Fitting a nanobody to the helices and tail of SdhE

How can one binder suit both a helical surface that mixes greasy and charged side chains and a glycine-rich tail that offers mostly backbone? That is the problem posed by this site on SdhE, an FAD assembly factor from Paracoccaceae. All structures and outcomes here come from computation, not from experiment.

Target: MDSVFATGVAAAAPEASDRLKRLRLRCWRRGTREMDLILGPYADGPLGELDPDALDEFERLIEAEDQDLYRWVSAQAAPPPDLAPAVLRIRAHLGVG

Starting nanobody: QVQLQESGGGLVQAGSSLRLACAATGSISSMNSVGWYRQAPGKQRGMVAIILKGGIILYADSVKGRFTISRDNAKNTVYLQMNSLKPEDTATYYCHAATASYVGGSVVIYPYWGQGTQVTVSS

A model of the two together, with the target as the first chain:
């Protein structure tokens, strides 16, 4: 019994899938133990659940220098107002006050 | 429900050491985070040292190498060993623990705070 399966189902939009892959790589490759262990698990889980606006905010957030990003997500300093929503989501995930 | 009580604060000279303790009335070993925050007059409260789920320890840049956080799960207590104290370390120190739960697809944080203990470092 032979059958030919047509597999013409279109893949999900490549830009969205490629974007998440790039963001996850950037999160796991920050270069310090603490930042890898904060952002990596976040990128592997919660990041994929964000709506497009929240994902845009996150992508802007990770453009920051590691010293600033670490201070914000670890609650050593207040983030800039335009990045605060993204920082607060990460803090909530970690249980950081 | 968790209650936190700090102890060990005081007035000391610069260069001295102090050890803070935070005794909890509920289990803190499974919390998403436990640790210490501080607030000086006119400043926002900031993280000093925390232990995250999985054993990851974070320190504020200003205290790295001088402060050590530790936890004794049998005593349900978190400690902050503070060495080489500086006047800039003067603040009220708060014990904090938090858990995060997912409710309706959103993360909800449940924080617990102690009343605070004063640390004053004179020059």
């Amino acid at each position: 019994m032979d059958s030919v399966f047509a597999t013409g189902v279109a893949a999900a939009a490549p830009e969205a899938s490629d974007r998440l892959k790039r963001l996850r790589l950037r999160c796991w490759r920050r270069g310090t133990r603490e930042m890898d262990l904060i952002l990596g698990p976040y990128a592997d889980g919660p990041l994929g659940e964000l709506d497009p606006d929240a994902l845009d905010e996150f992508e802007r957030l990770i453009e920051a220098e590691d010293q600033d990003l670490y201070r914000w997500v670890s609650a050593q300093a207040a983030p800039p107002p335009d990045l605060a929503p993204a920082v607060l989501r990460i803090r909530a995930h970690l249980g950081v006050g | 429900q968790v209650q936190l009580q700090e102890s060990g604060g005081g007035l000391v000279q610069a260069g001295s050491s102090l050890r803070l303790a935070c005794a909890a009335t509920g289990s803190i070993s499974s919390m998403n985070s436990v640790g210490w925050y501080r607030q000086a007059p006119g400043k926002q409260r900031g993280m000093v040292a925390i232990i995250l789920k999985g054993g990851i320890i974070l320190y504020a840049d200003s205290v790295k190498g001088r402060f050590t956080i530790s936890r004794d799960n049998a005593k349900n207590t978190v400690y902050l060993q503070m060495n080489s104290l500086k006047p800039e370390d003067t603040a009220t120190y708060y014990c904090h623990a938090a858990t995060a739960s997912y409710v309706g697809g959103s993360v909800v944080i449940y924080p617990y705070w102690g009343q605070g203990t004063q640390v004053t470092v004179s020059s």

Numbering runs sequentially along each chain, without an antibody scheme. In the starting model, the binder's CDR2 lies against the target's helices, while CDR1, CDR3 and framework Tyr37 meet the target's end, from Ala92 to Gly97. Framework Asp61 forms a salt bridge with target Arg71. Each mutant is compared with the working design, the best so far, and every swap is in the binder.

Problem. What do L58F in CDR2 and A98R, S101E and I109Y in CDR3 do?

Solution. The mutant is predicted to bind far worse. Originally Leu58 packs against target Glu34, Ile38 and Tyr70, Ala98 and Ile109 rest on target Gly95, and Ser101 has no steady partner. Larger side chains may crowd these spots, but no reliable complex emerges to show it.

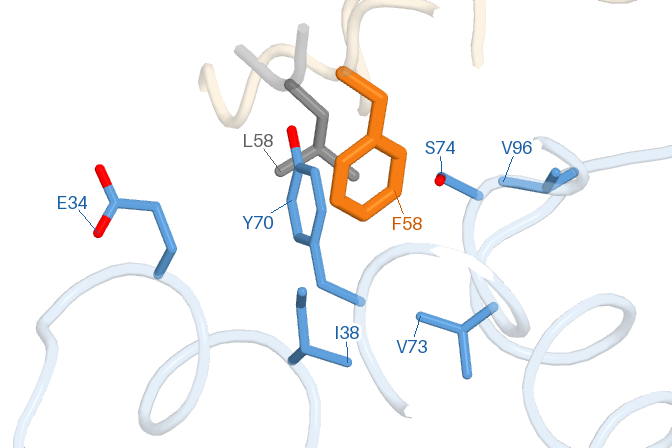
L58F near target Glu34, Ile38 and Tyr70, with the old side chain gray, the new one orange and target residues blue. Each close-up shows one of several predicted models, with close polar atoms joined by dashes; the text goes by what most predictions agree on, which may be fewer bonds.

Problem. How do Y59S in CDR2 and I109E in CDR3 fare?

Solution. They are expected to enhance affinity, and both enter the working design. Ser59 keeps the hydrogen bond to target Tyr70, which uses the binder's backbone and needs no ring. Where Ile109 packs on target Gly95, Glu109 only brushes Ala92 and the tail. These contacts do not explain the gain.

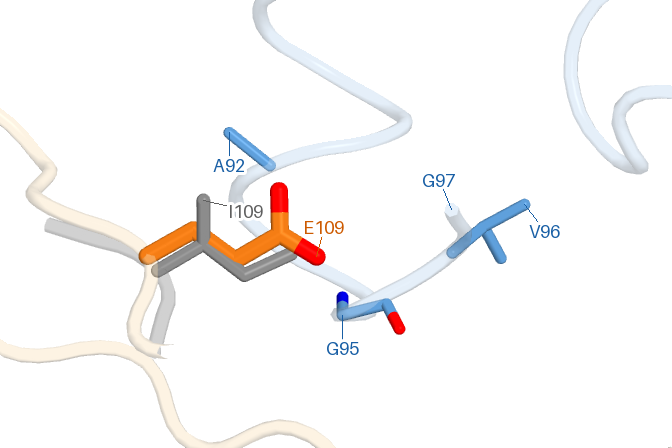
I109E beside target Ala92, Gly95, Val96 and Gly97.

Problem. What follows from V107W in CDR3?

Solution. This swap is predicted to be severely damaging. Val107 sits against target Ala92, and with tryptophan the binder finds no dependable placement. The indole is probably too large for the space.

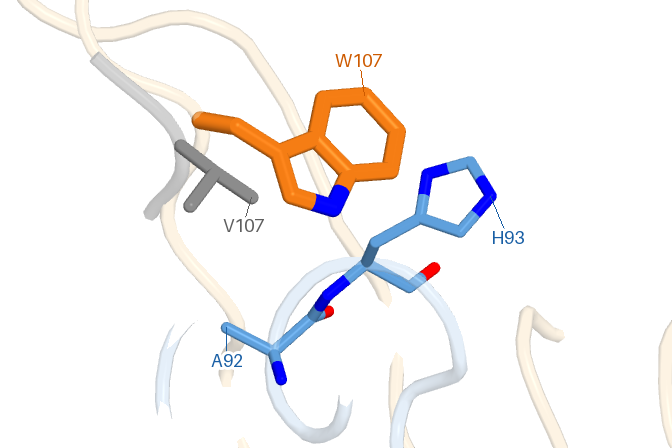
V107W overlaid on the earlier pose, by target Ala92 and His93.

Problem. What happens when CDR2 takes L52V and I56K?

Solution. The calculation strongly disfavors the pair. Leu52 and Ile56 make hydrophobic contacts with target Leu94 and Leu37, respectively. Shortening one and charging the other plausibly spoils this packing, though the mutant's position is too uncertain to tell.

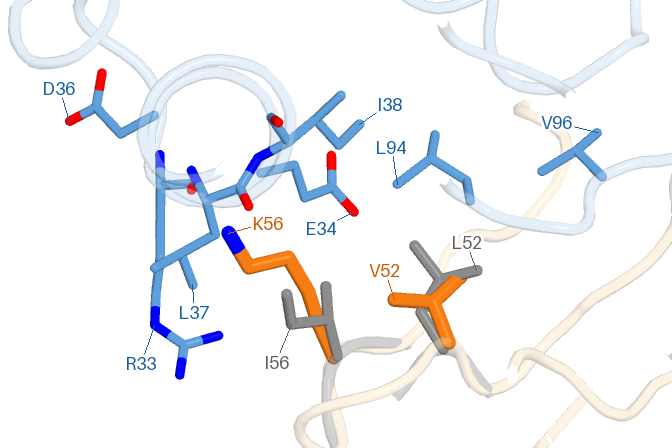
L52V and I56K overlaid on the earlier pose, near target Leu37, Ile38 and Leu94.

Problem. What comes of N32H and S33R in CDR1 with I57S and S59E in CDR2?

Solution. Predicted binding is far worse, with no credible complex. In the working design, Asn32 and Ser33 hydrogen-bond to the backbone of target His93 and Gly95, Ile57 grazes target Glu34, and Ser59 bonds to target Tyr70. Arginine may not fit where serine lies so close to the tail, but no swap is isolated.

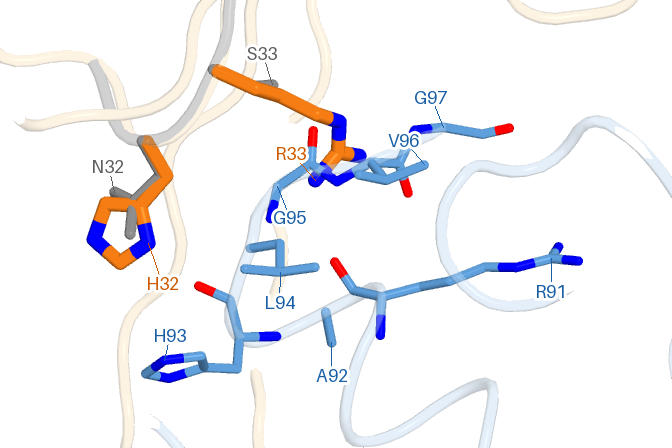
S33R and N32H overlaid on the earlier pose, along target His93 to Gly97.

Problem. What does L52I do in CDR2?

Solution. It is predicted to be advantageous and is kept. Leu52 packs on target Leu94, whereas Ile52 only skims Leu94 and Ile38. Elsewhere, Ile56 gains packing on target Arg33 and Glu34, and Ser59 a backbone bond to target Gln76. Framework Met47 loses its bond to target Ala75, and Ala60 its packing on target Gln76. The branched isomer may help by reseating CDR2.

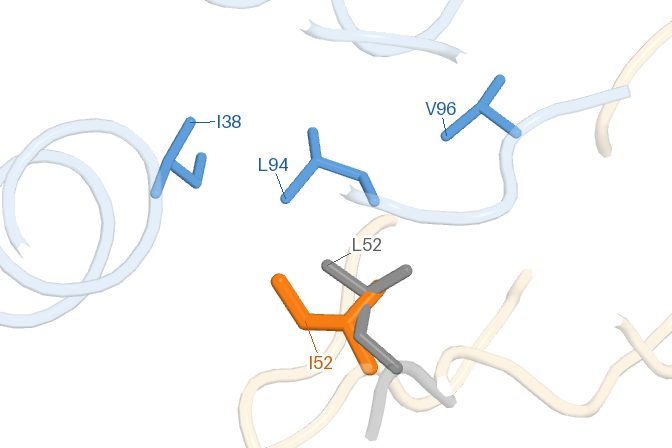
L52I among target Ile38, Leu94 and Val96.

Problem. How does S59M in CDR2 fare alongside S101T, V108T and Y110N in CDR3?

Solution. The mutant is predicted to bind better and becomes the working design. Met59 retains serine's backbone bonds to target Tyr70 and Gln76. Positions 101 and 110 have no steady partner before or after, and Thr108 newly grazes target Ala92. So little changes that the cause remains unclear.

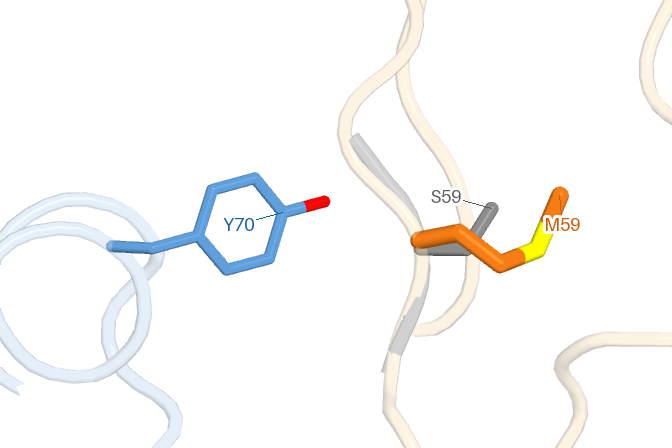
S59M beside target Tyr70.

Problem. What is the effect of N32Q, I52L, M59Y and E109L, spread over the three CDRs?

Solution. Together they are expected to reduce affinity sharply. Gln32 lacks asparagine's bond to the backbone of target His93, perhaps because it is too long. Leu52 has only slight contact with target Leu94, and Tyr59 keeps the backbone bonds. Glu109, which by now packs on target Ala92 and Gly95, gives way to a leucine resting on His93. The blame cannot be divided.

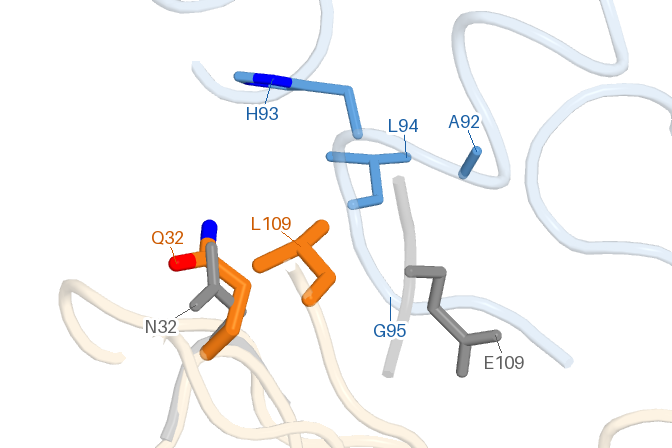
E109L and N32Q near target Ala92 to Gly95, with the old binder laid onto the new pose.

Problem. What does H96L do at the base of CDR3?

Solution. A large drop in affinity is predicted. His96 only lightly touches target Gly95 and Gly97, and the leucine mutant cannot be placed with confidence. Such faint contacts explain little; histidine may support the loop or suit the polar backbone nearby.

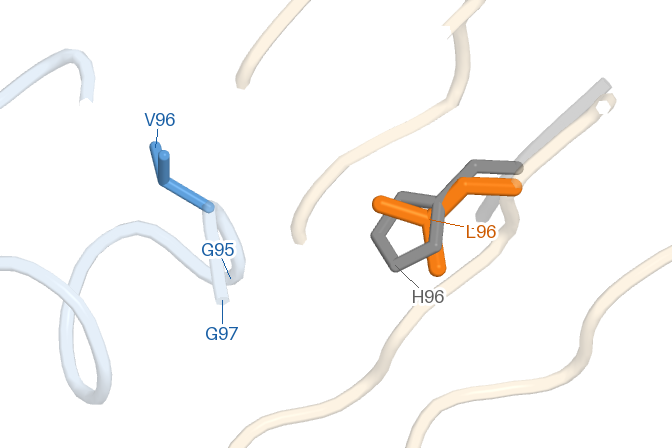
H96L by target Gly95, Val96 and Gly97.

Problem. What results from S33Y in CDR1 with A98P, G105L and V107I in CDR3?

Solution. The set is predicted to be very damaging and gives no trustworthy pose. Ser33 and Ala98 lie against target Gly95, Gly105 skirts target Pro46 and Glu49, and Val107 now packs on target Pro46, Ala92 and His93. Added bulk could obstruct any of these, and proline could distort the loop.

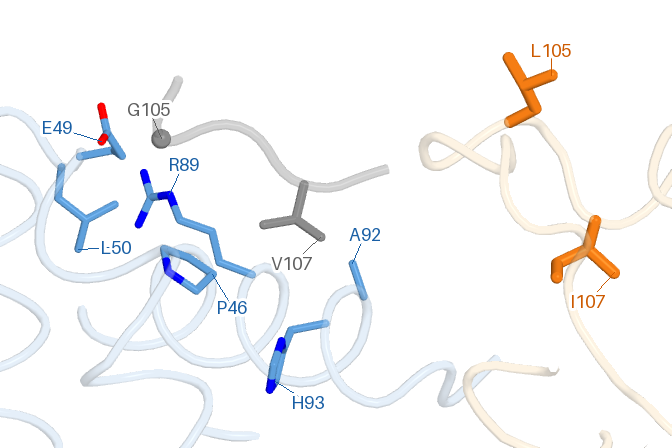
V107I and G105L overlaid on the earlier pose, near target Pro46, Glu49, Ala92 and His93.

Problem. How does Y102S in CDR3 fare?

Solution. It is predicted to bind much worse. Tyr102 packs on target Pro46 and hydrogen-bonds to target His93, while Ser102 holds on to nothing. New packing of Ala100 on His93 does not compensate. Serine keeps a hydroxyl, so the ring's surface and reach appear to matter.

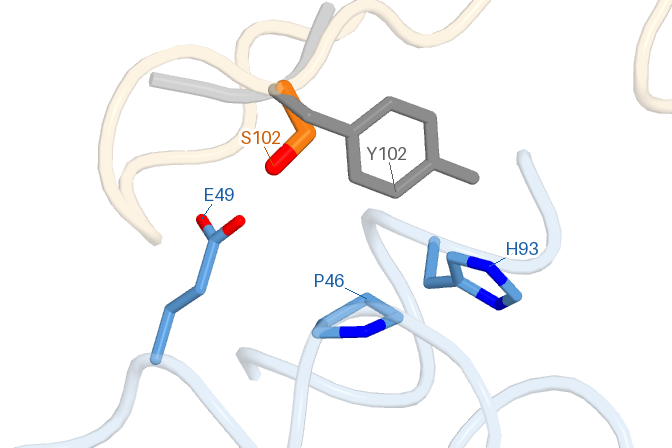
Y102S near target Pro46, Glu49 and His93.

Problem. What do N32S in CDR1 and G105H in CDR3 achieve?

Solution. They are heavily disfavored by the calculation. His105 makes contacts that glycine lacks, packing on target Glu49 and bonding to its backbone. However, Ser32 loses the bond to target His93, Val107 leaves target Pro46 and His93, and Ile56 leaves target Glu34. The new contacts seem a poor trade.

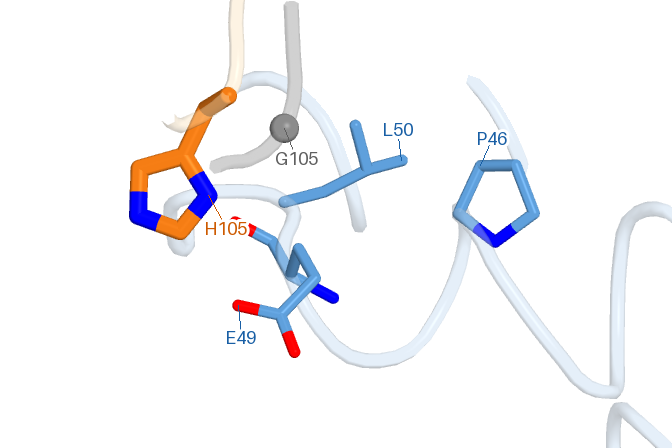
G105H beside target Pro46, Glu49 and Leu50.

Problem. What happens with G54F and I57L in CDR2 plus A100Q and Y102L in CDR3?

Solution. Expected affinity falls steeply, and no convincing complex forms. Gly54, Ile57 and Ala100 have only glancing contacts, with target Arg33, Tyr70 and Ala92/His93, respectively. Leucine cannot supply Tyr102's hydrogen bond to target His93, which may be part of the cause.

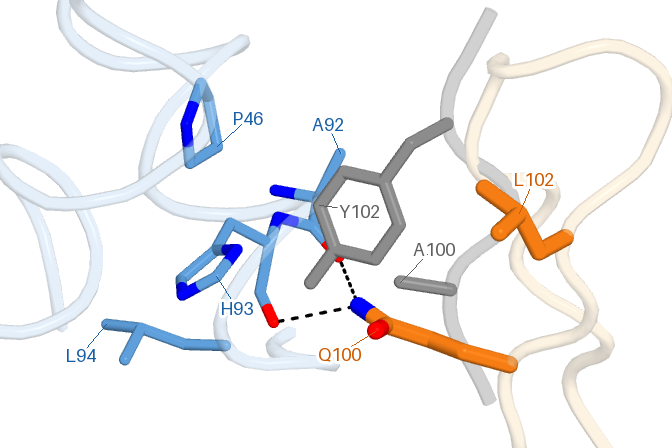
A100Q and Y102L near target Pro46, Ala92 and His93.

Problem. How do I52L and I56F in CDR2 combine with G105D and E109K in CDR3?

Solution. The mutant is predicted to bind far worse. Lys109 extends glutamate's packing along the tail and bonds to the backbone of target Val96, and Leu52 still meets target Leu94. But Phe56 lacks the contact with target Arg33, and Val107 again leaves target Pro46 and His93. Asp105 grazes target Glu49, where like charges may repel.

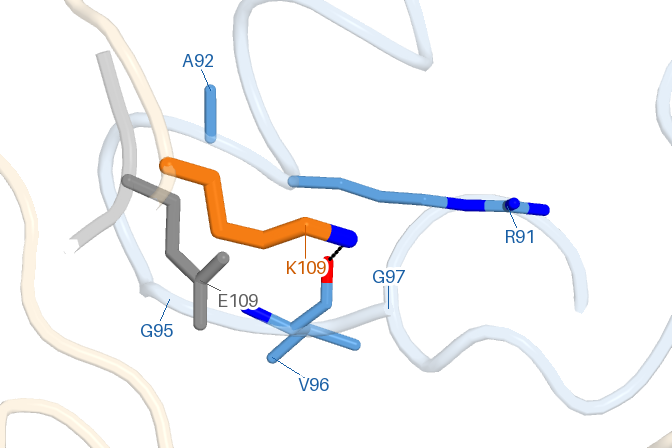
E109K along target Ala92, Gly95, Val96 and Gly97.

Problem. What is the outcome of I56V in CDR2 with Y102A in CDR3?

Solution. The calculation disfavors it by a wide margin. Val56 keeps target Glu34 and Leu37 but loses Arg33. Ala102 gives up tyrosine's hold on target Pro46 and His93, echoing Y102S, so the valine need not be responsible.

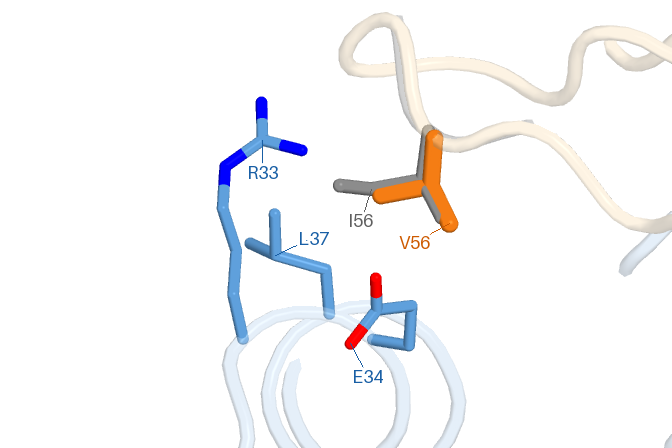
I56V against target Arg33, Glu34 and Leu37.

Problem. What do L58K in CDR2 and H96D in CDR3 do?

Solution. Both together are expected to reduce affinity greatly, leaving the pose uncertain. Leu58 nestles against target Ile38, Tyr70 and Ser74, where burying a charge is likely costly. Asp96 replaces the histidine beside the target's tail, so either swap could suffice.

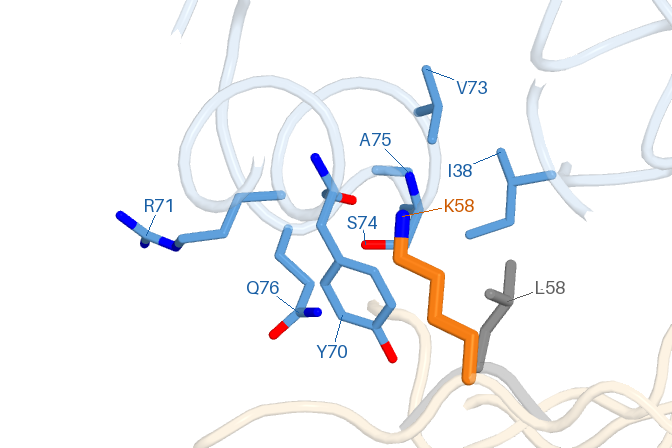
L58K overlaid on the earlier pose, among target Ile38, Tyr70 and Ser74.

Problem. How does CDR3 respond to G104K and G105Y?

Solution. This mutant is predicted to bind worse. Lys104 loses glycine's faint touch on target Glu49 and forms no salt bridge. Tyr105 packs on target Glu49, Leu50 and Asp51, but Val107 parts from target Pro46 and Ile56 from target Glu34. The glycines may allow a turn that seats the loop.

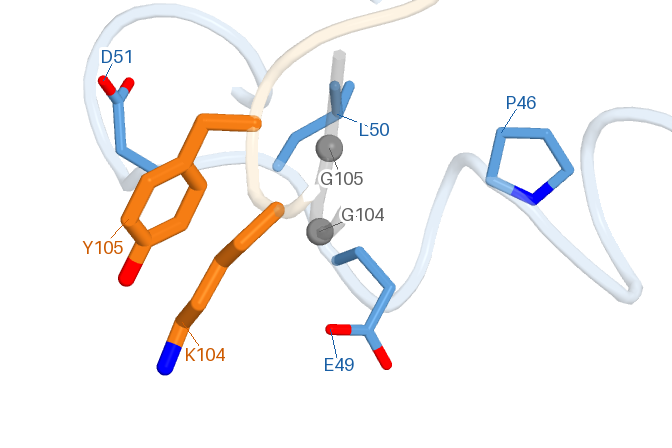
G105Y and G104K near target Glu49, Leu50 and Asp51.

Problem. What comes of M59Y in CDR2 with G105M in CDR3?

Solution. The pair is predicted to be highly damaging. Tyr59 keeps the backbone bond to target Tyr70 but not to Gln76. Met105 reaches target Leu50 and Asp51, while Val107 loses target Pro46 and His93. A side chain at 105 may displace the loop, although no mutant tests this alone.

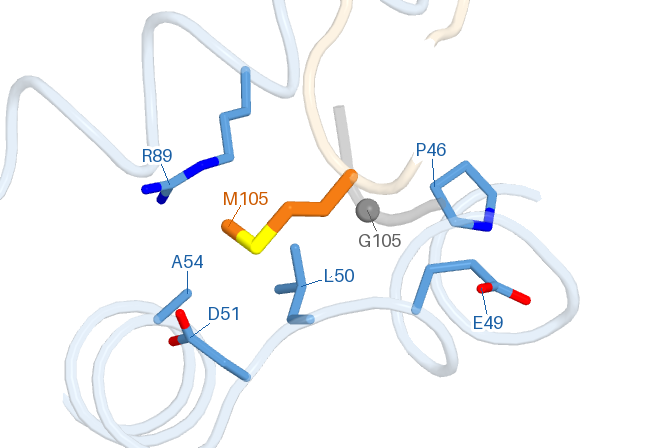
G105M near target Glu49, Leu50 and Asp51.

The best design overall carries L52I, Y59M, S101T, V108T, I109E and Y110N. It is predicted to bind far better than the start, with a confidently modelled interface.

Final nanobody: QVQLQESGGGLVQAGSSLRLACAATGSISSMNSVGWYRQAPGKQRGMVAIIIKGGIILMADSVKGRFTISRDNAKNTVYLQMNSLKPEDTATYYCHAATATYVGGSVTENPYWGQGTQVTVSS

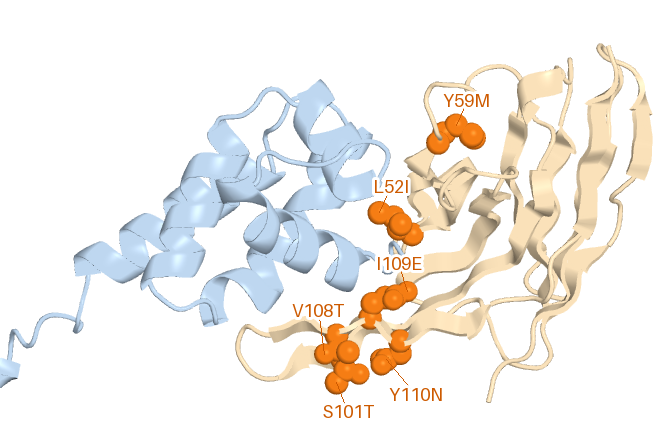
The final complex, with the target pale blue, the binder pale orange and side chains that differ from the start as orange spheres.

On the target's helices, the predictions favor aliphatic side chains: binder Ile52 on Leu94, Ile56 on Arg33, Glu34 and Leu37, and Leu58 on Ile38, Tyr70 and Ser74. Binder Asp61 supplies a charge for target Arg71, and position 59 bonds through its backbone, with methionine in the best design. Around target Pro46, Ala92 and His93, they favor the binder's aromatic, hydrogen-bonding Tyr102 and compact Val107.

At the target's end, the favored design offers hydrogen bonds to the backbone from Asn32, Ser33 and Tyr37, with small Ala98 and polar His96 and Glu109 alongside. The clearest swaps to avoid are tryptophan at 107, serine at 102 and leucine at 96. Lysine at 56 or 58, bulk at 33 or 98, and replacements for Gly105 also appear only in disfavored mutants, though always alongside other swaps.